The target is a cupin domain-containing protein from Sporomusa.

Target sequence: MSKCVKLDSLNWEQVRSGVCRKVVHGEGGTISLNKLAAGHEPKPHQHAHEQIAIILKGRTKFTVGNTVYELQENDIVVIPPNVVHFAEVIGDEDCYNLDVFVPRRGDYVETALGSEK

Starting nanobody, numbered sequentially along the chain: QVQLQESGGGLVQAGGSLRLSCAASGSIFIIYAVDWDRQAPGKQRELVATIYISGYTRYADSVKGRFTISRDNAKNTVYLQMNSLKPEDTAVYYCNAFVLTEDGEPEDYWGQGTQVTVSS

Predicted complex (target, then binder):
């Protein structure tokens, strides 16, 4: 079934200090909009889902496996399943990135809609 | 498997310096991050400093400007240079590394710790 979600209408959910997100599930995938504060603690991790990340605002060093990419607005990185990755915010500006996960990340809780609009 | 060995701890007068070492050995393919943590008696473990594979470093506010984390990739060794030591820096210092081994999944490894005692 179709659905429409306006990200501005969702509340930020804090994942950990300096990291917030908004989650939307489809049937085959998950979108997560992340806000990464400058100076947040990077957490190397991996998962079975493929992850496609686009930087919407700010700059990052994005480590994927043994490769470090420097990314800025409109840059995309594709992270294969089961590869360690993490992001470090460059400079003093917060970073916003949008992740697409395939298949759906059932371990994420979909963000509740806020006020009606 | 991976083994982490801390060294360089000891007794030092306030204002003095020490350099801790964390040497990693075993079936190491990639070291993604190395932390130094500390735990004083009766206190919770505190993150002191981290160095990431990218060269990015982070420090606890209590040690900024006094401590420097660095690495020697040829020796698989991470160092913590501790200057201007204070009695409140007294603790057991542990290294922790997030490591991909040649045959395994990435996971955390911990050393046994090294005692640092700073006298007044």
């Amino acid at each position: 079934m179709s659905k429409c979600v306006k990200l501005d209408s969702l509340n930020w959910e804090q994942v950990r200090s300096g990291v917030c997100r908004k989650v939307v599930h489809g049937e085959g995938g998950t979108i997560s909009l992340n806000k990464l504060a400058a100076g947040h603690e990077p957490k190397p991790h991996q998962h079975a889902h493929e992850q496609i990340a686009i930087i919407l605002k700010g700059r990052t060093k994005f480590t994927v496996g043994n490769t470090v990419y420097e990314l800025q607005e409109n840059d995309i990185v594709v992270i294969p399943p089961n590869v360690v990755h993490f992001a470090e915010v460059i400079g003093d500006e917060d970073c916003y990135n949008l992740d697409v996960f395939v298949p759906r990340r059932g371990d994420y809780v979909e963000t509740a809609l806020g006020s009606e609009k | 498997q991976v083994q982490l060995q801390e060294s360089g701890g000891g007794l030092v007068q306030a204002g003095g310096s020490l350099r801790l070492s964390c040497a990693a050995s075993g079936s190491i393919f990639i070291i993604y991050a190395v932390d130094w943590d500390r735990q004083a008696p009766g206190k919770q473990r505190e993150l002191v400093a981290t160095i990431y594979i990218s060269g990015y470093t982070r420090y606890a506010d209590s040690v900024k400007g006094r401590f420097t984390i660095s690495r020697d990739n040829a020796k698989n060794t991470v160092y913590l240079q501790m200057n201007s030591l204070k009695p409140e820096d007294t603790a057991v210092y542990y290294c922790n590394a997030f490591v991909l081994t040649e045959d395994g999944e990435p996971e955390d490894y911990w050393g046994q710790g090294t005692q640092v005692t700073v006298s007044s």

All structures and effects on binding described here are computed predictions, not measurements.

## Trial 1: A33I, I53F, Y56T and G104Q

In the starting binder, A33 grazes target P44, I53 rests on target F86, Y56 lies against target P42 and E88, and G104 makes no lasting contact. Together, the four swaps are predicted to strengthen binding, and all are carried forward.

The binder shifts. I33 packs against P44, F53 moves to target N66 and V68, T56 hydrogen-bonds to target K61 and E88, and Q104 stays free. Binder Y32 gains target T63 and a hydrogen bond to the G65 backbone, while binder Y52 trades F86 and its bond to the P42 backbone for contact with E88. Fuller packing and new polar pairings may both help, but no single swap can be credited.

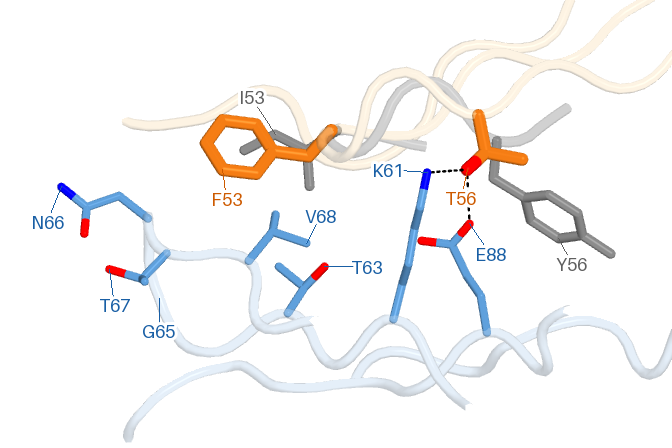
I53F and Y56T near target K61, N66, V68 and E88, with old side chains gray, new ones orange and target residues blue. Throughout, dashed lines are the polar contacts of just the one model drawn; the description keeps to bonds found in a majority of the models.

## Trial 2: L100F

Binder L100, in CDR3, only brushes target V84. Phenylalanine here is predicted to weaken binding sharply, and the swap is dropped. No reliable pose emerges. So light a contact hardly explains the loss, though the rigid ring may crowd the loop.

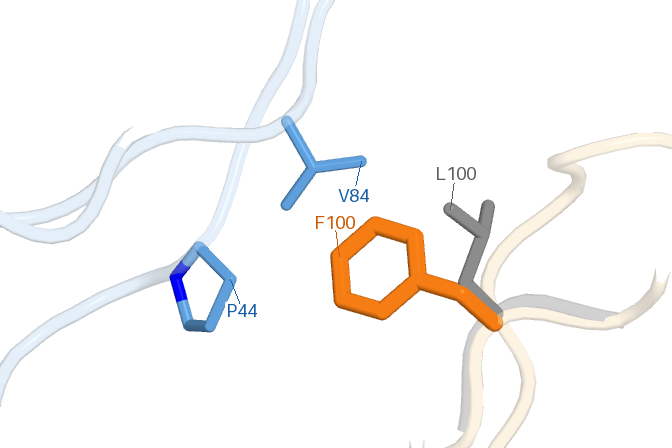
L100F laid onto the earlier pose, beside target P44 and V84.

## Trial 3: I33D

Binder I33 sits against target P44. The swap to aspartate is predicted to destabilize the complex severely and is not kept. The model cannot place the variant with confidence, probably because a carboxylate pressed against a proline ring loses water without gaining a polar partner.

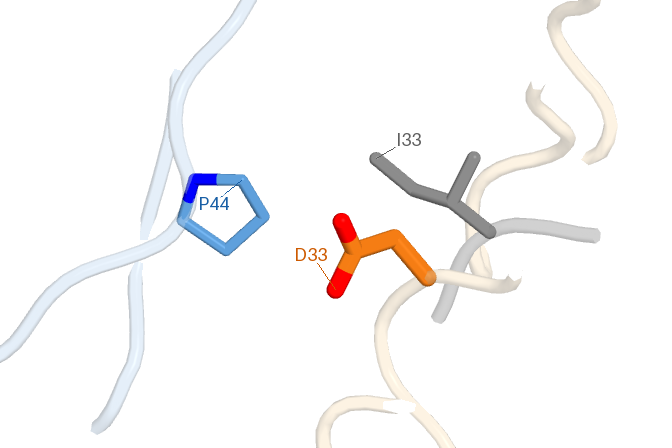
I33D beside target P44.

## Trial 4: Y32F, I33F, Y52F and F98Y

Binder Y32 covers target T63, G65, V84 and F86 and hydrogen-bonds to the G65 backbone. Binder I33 and F98 meet target P44, while Y52 meets target P42 and E88. This set is predicted to weaken binding greatly and is discarded. The pose becomes uncertain. Removing the Y32 hydroxyl or adding bulk around P44 could be responsible, but this trial cannot separate the effects.

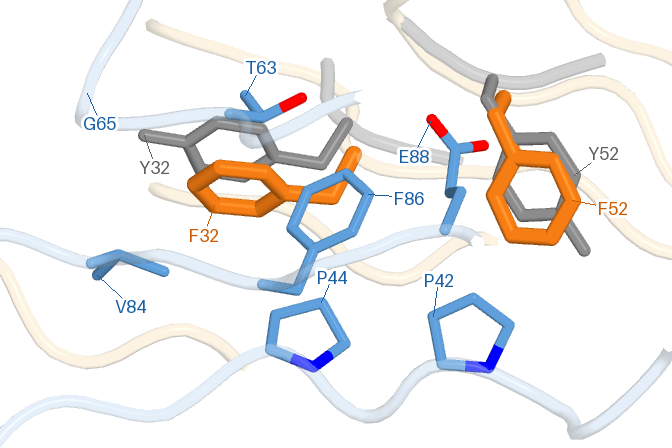
Y32F and Y52F with target P42, G65, V84, F86 and E88.

## Trial 5: Y32R

Arginine replaces the binder tyrosine that spans target T63, G65, V84 and F86. A large predicted destabilization of the complex follows, so Y32 stays. No dependable pose is found. A flexible, charged chain is probably a poor substitute for a flat ring on this uncharged patch.

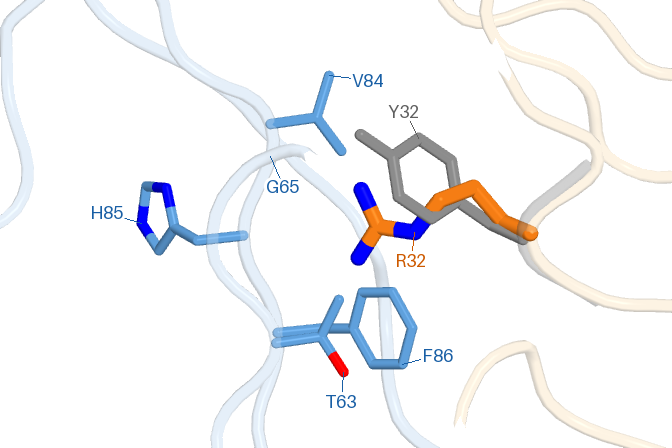
Y32R laid onto the earlier pose, near target T63, G65, V84 and F86.

## Trial 6: I33M, F53D, R58K and F98V

Binder I33 and F98 contact target P44, F53 lies on target N66 and V68, and R58 skims target G39. The combination is predicted to weaken binding substantially and is set aside. Its placement is unresolved. Aspartate beside V68 and a shorter side chain beside P44 could each cost nonpolar packing.

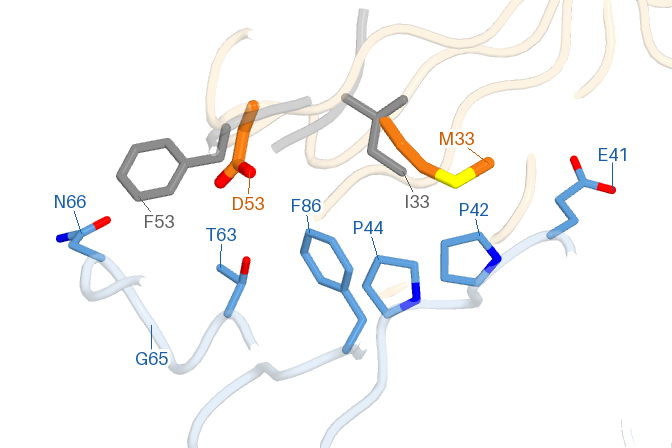
F53D and I33M with target P42, P44, N66 and F86.

## Trial 7: Y32M, I33F, F98I and P106S

These swaps involve binder Y32 on the target patch around G65, I33 and F98 on target P44, and P106 on target Q46 and V84. The complex is predicted to be strongly destabilized, and the best design so far stands. There is no trustworthy pose to inspect, but reshaping so many neighboring contacts may spoil the fit around P44 and V84.

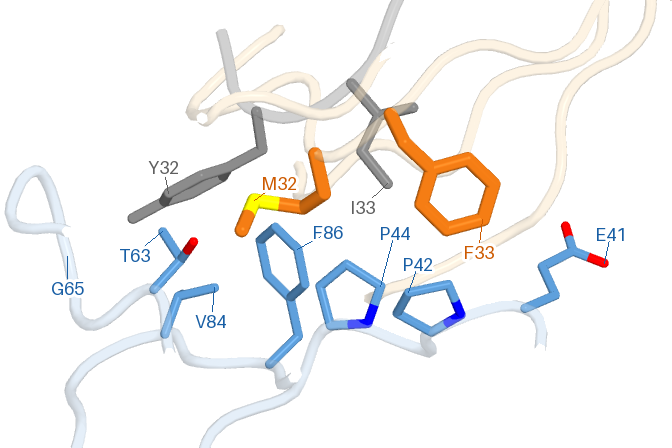
Y32M and I33F near target P44, G65, V84 and F86.

## Trial 8: S54Q

Binder S54 touches target V68 and hydrogen-bonds to target E88. On its own, glutamine is predicted to weaken binding drastically, so serine is retained. The model settles on no clear pose. Although glutamine can also donate hydrogen bonds, it is probably too long for the space between these target residues.

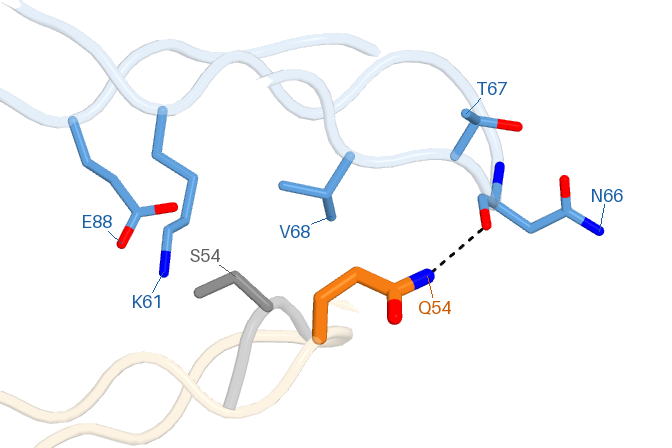
S54Q among target K61, V68 and E88.

## Trial 9: Y52F

The ring of binder Y52 lies against target P42 and E88. Removing its hydroxyl is predicted to stabilize the complex, and this variant becomes the best design so far.

F52 keeps the same partners, and binder R58 gains a hydrogen bond to the backbone of target H40. The tyrosine has made no hydrogen bond to the target since the shift in trial 1, so phenylalanine may preserve the packing while shedding an unsatisfied polar group.

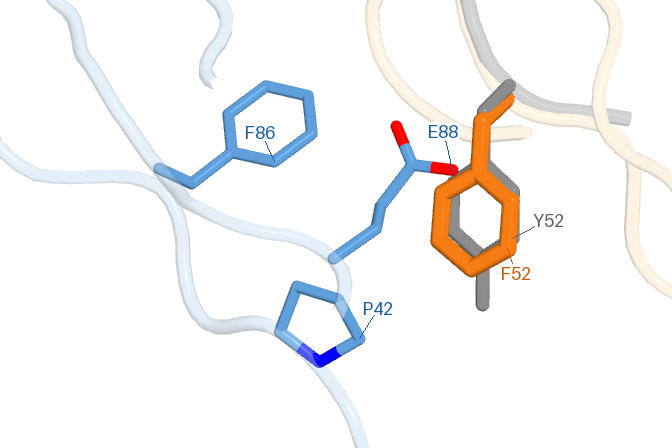
Y52F beside target P42, F86 and E88.

## Trial 10: F98Y

Binder F98 rests on target P44. Adding a hydroxyl is predicted to leave binding essentially unchanged, and F98 remains. Y98 makes the same contact, which suggests that the ring does the work. With both this swap and Y52F tolerated singly, suspicion for trial 4 falls on Y32F, I33F or the combination.

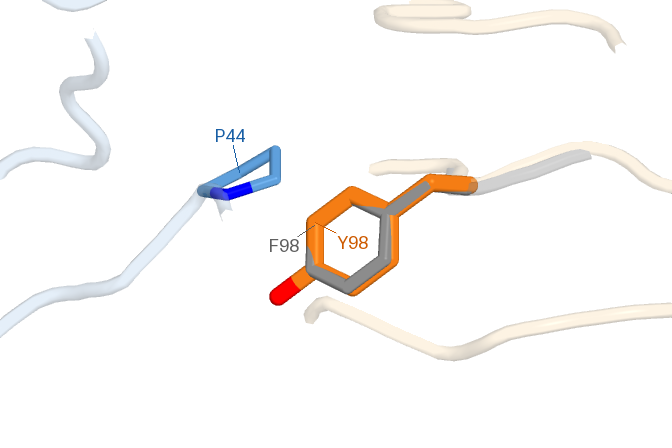
F98Y against target P44.

## Trial 11: Y32L, I33D, F52L and L100I

Binder Y32 occupies the patch around target G65, and I33 now reaches target F86 as well as P44. Binder F52 meets target P42 and E88, and L100 lightly touches target V84. The swaps are predicted to destabilize the complex heavily, and none is kept. No convincing pose results. I33D, already damaging alone, may be sufficient cause, and the lost aromatic rings could add to it.

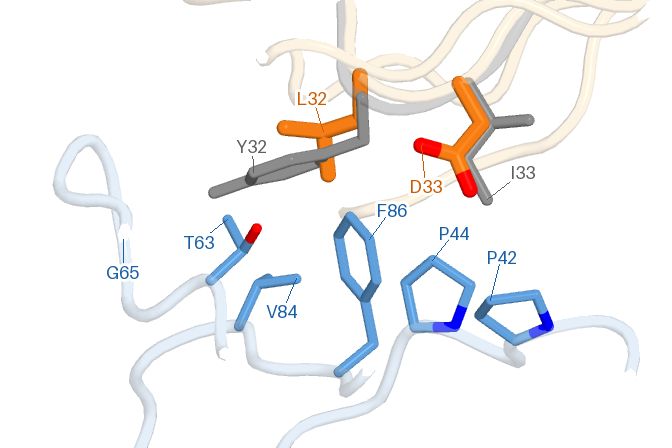
Y32L and I33D laid onto the earlier pose, near target P44, G65, V84 and F86.

## Trial 12: Y32L, F52P, R58L and L100D

Binder Y32, F52 and L100 start with the contacts just described, while R58 hydrogen-bonds to the backbone of target G39 and H40. Binding is predicted to weaken markedly, and the variant is abandoned. It cannot be positioned reliably. Leucine side chains cannot supply the hydrogen bonds of Y32 or R58, and proline may distort CDR2.

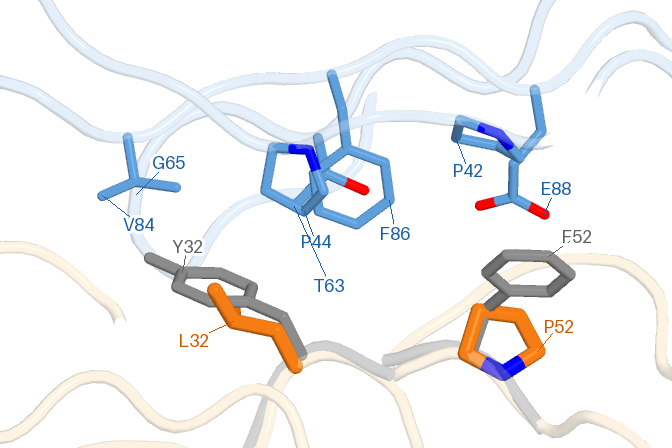
Y32L and F52P laid onto the earlier pose, with target P42, G65, F86 and E88.

## Trial 13: F53L, T56Y, F98W and D103Y

Binder F53 covers target N66 and V68, T56 bonds to target K61 and E88, F98 contacts target P44, and D103 has no stable partner. This group is predicted to weaken binding and is not carried forward.

L53 keeps N66 but loses V68, and Y56 gives up its hydrogen bonds to lean on target I90. W98 adds target K43, Y103 remains free, and binder P106 loses target Q46. Despite further small gains by binder Y32, I33 and R58, the new contacts apparently do not repay the lost ones.

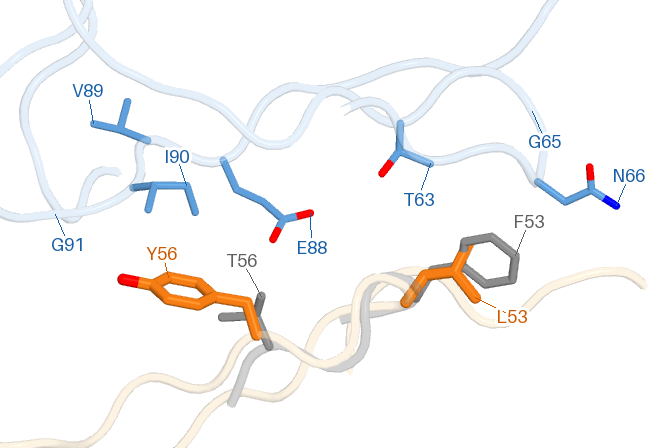
F53L and T56Y near target N66, E88 and I90.

## Trial 14: I33Y, T56I, R58T and L100V

Binder I33 packs against target P44 and F86, and L100 grazes target V84. Binder T56 bonds to target K61 and E88, and R58 to the target backbone at G39 and H40. The four swaps are predicted to destabilize the complex profoundly and are dropped. The pose is indeterminate. Isoleucine lacks the T56 hydroxyl, threonine lacks arginine's reach, and tyrosine may overfill position 33.

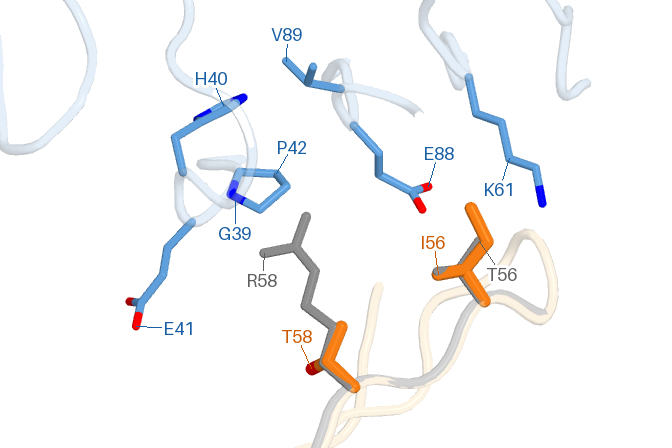
R58T and T56I laid onto the earlier pose, near target G39, H40, K61 and E88.

## Trial 15: F52N

Asparagine takes the place of the binder ring lying on target P42 and E88. It is predicted to weaken binding by a wide margin, so F52 stays.

N52 touches and hydrogen-bonds to E88, but contact with P42 disappears, as does the bond from binder R58 to target H40. Covering the proline with a ring appears to be worth more than an extra polar contact.

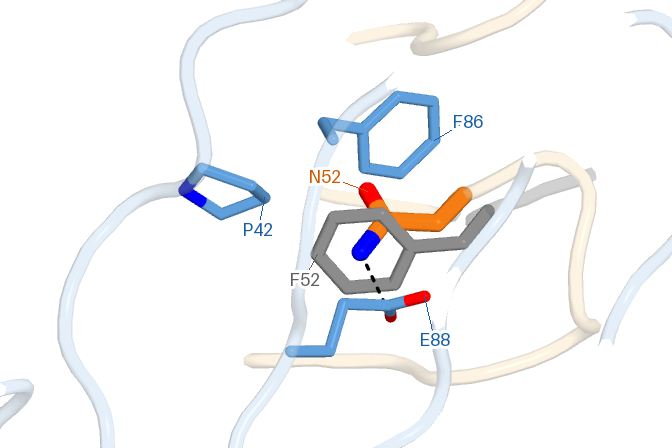
F52N with target P42, F86 and E88.

## Trial 16: P106L

Binder P106 lies against target Q46 and V84. Leucine here is predicted to strengthen binding, giving a new best design so far.

L106 keeps V84 and exchanges Q46 for target P44 and H45. Binder L100 also settles onto V84, and I33 reaches target P42. The longer side chain probably completes a nonpolar cluster around P44 and V84.

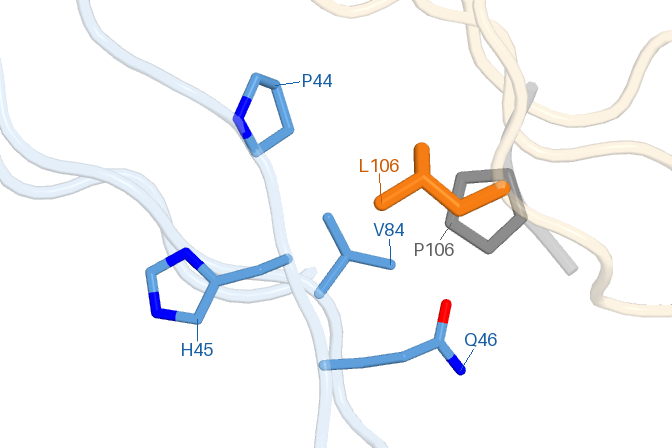
P106L among target P44, H45, Q46 and V84.

## Trial 17: Y32M, F53K, S54M and F98M

Binder Y32 holds the patch around target G65, and F53 covers target N66 and V68. Binder S54 touches V68 and bonds to target E88, while F98 meets target K43 and P44. These swaps are predicted to destabilize the complex greatly, and none is adopted.

The binder takes a different pose. M32 contacts P44 and target F86 without the G65 bond, and M98 scarcely reaches P44. K53 forms a salt bridge with E88 but sits near the like charge of target K61, and the backbones of K53 and M54 bond to target E41. The new polar contacts seem unable to make up for the lost aromatic packing.

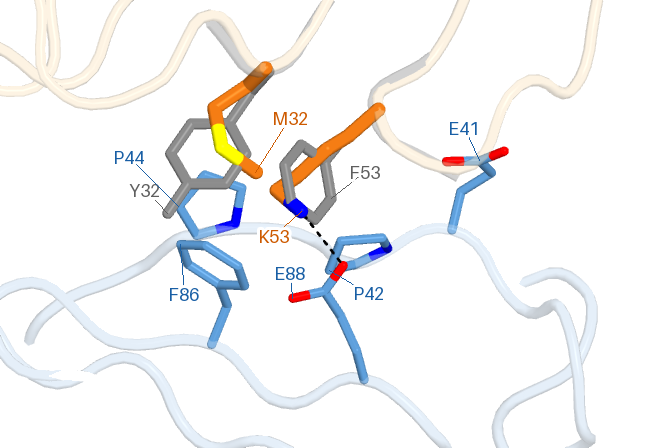
F53K and Y32M with the old binder laid onto the new pose, near target E41, P44, F86 and E88.

## What the predictions favor

The best design overall comes from trial 16 and carries A33I, Y52F, I53F, Y56T, G104Q and P106L. It has a confidently modelled interface and is predicted to bind far more strongly than the starting nanobody.

Final sequence: QVQLQESGGGLVQAGGSLRLSCAASGSIFIIYIVDWDRQAPGKQRELVATIFFSGTTRYADSVKGRFTISRDNAKNTVYLQMNSLKPEDTAVYYCNAFVLTEDQELEDYWGQGTQVTVSS

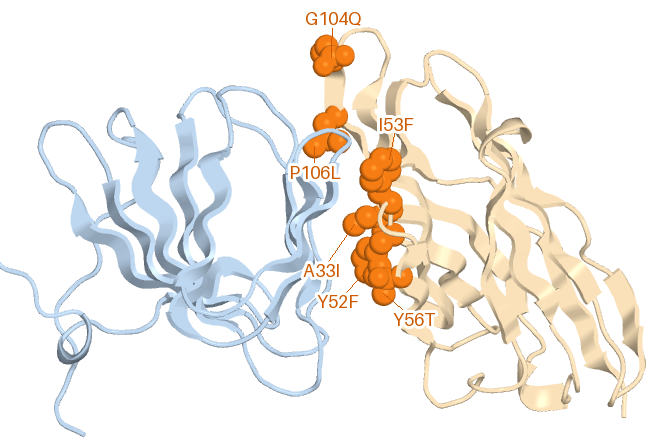
The final complex, with the target pale blue, the binder pale orange and side chains that differ from the start as orange spheres.

The predictions favor nonpolar cover over target P42, P44, V84 and F86. On the binder, that means isoleucine at 33, phenylalanine at 52, phenylalanine or tyrosine at 98, and leucine at 100 and 106. Binder Y32 adds a broad ring and a hydrogen bond to the target G65 backbone.

Around this core, the favored design has small hydroxyl side chains at binder 54 and 56 for target E88 and K61, a ring at 53 over target N66 and V68, and arginine at 58 reaching the target backbone at G39 and H40. Support for positions 53, 56 and 58 is less direct, because they change only alongside other swaps.

Single swaps argue against arginine at binder 32, aspartate at 33, asparagine at 52, glutamine at 54 and phenylalanine at 100. More broadly, the predictions disfavor placing charge on the target's nonpolar patch, crowding the space beside E88, and giving up ring packing for a new hydrogen bond.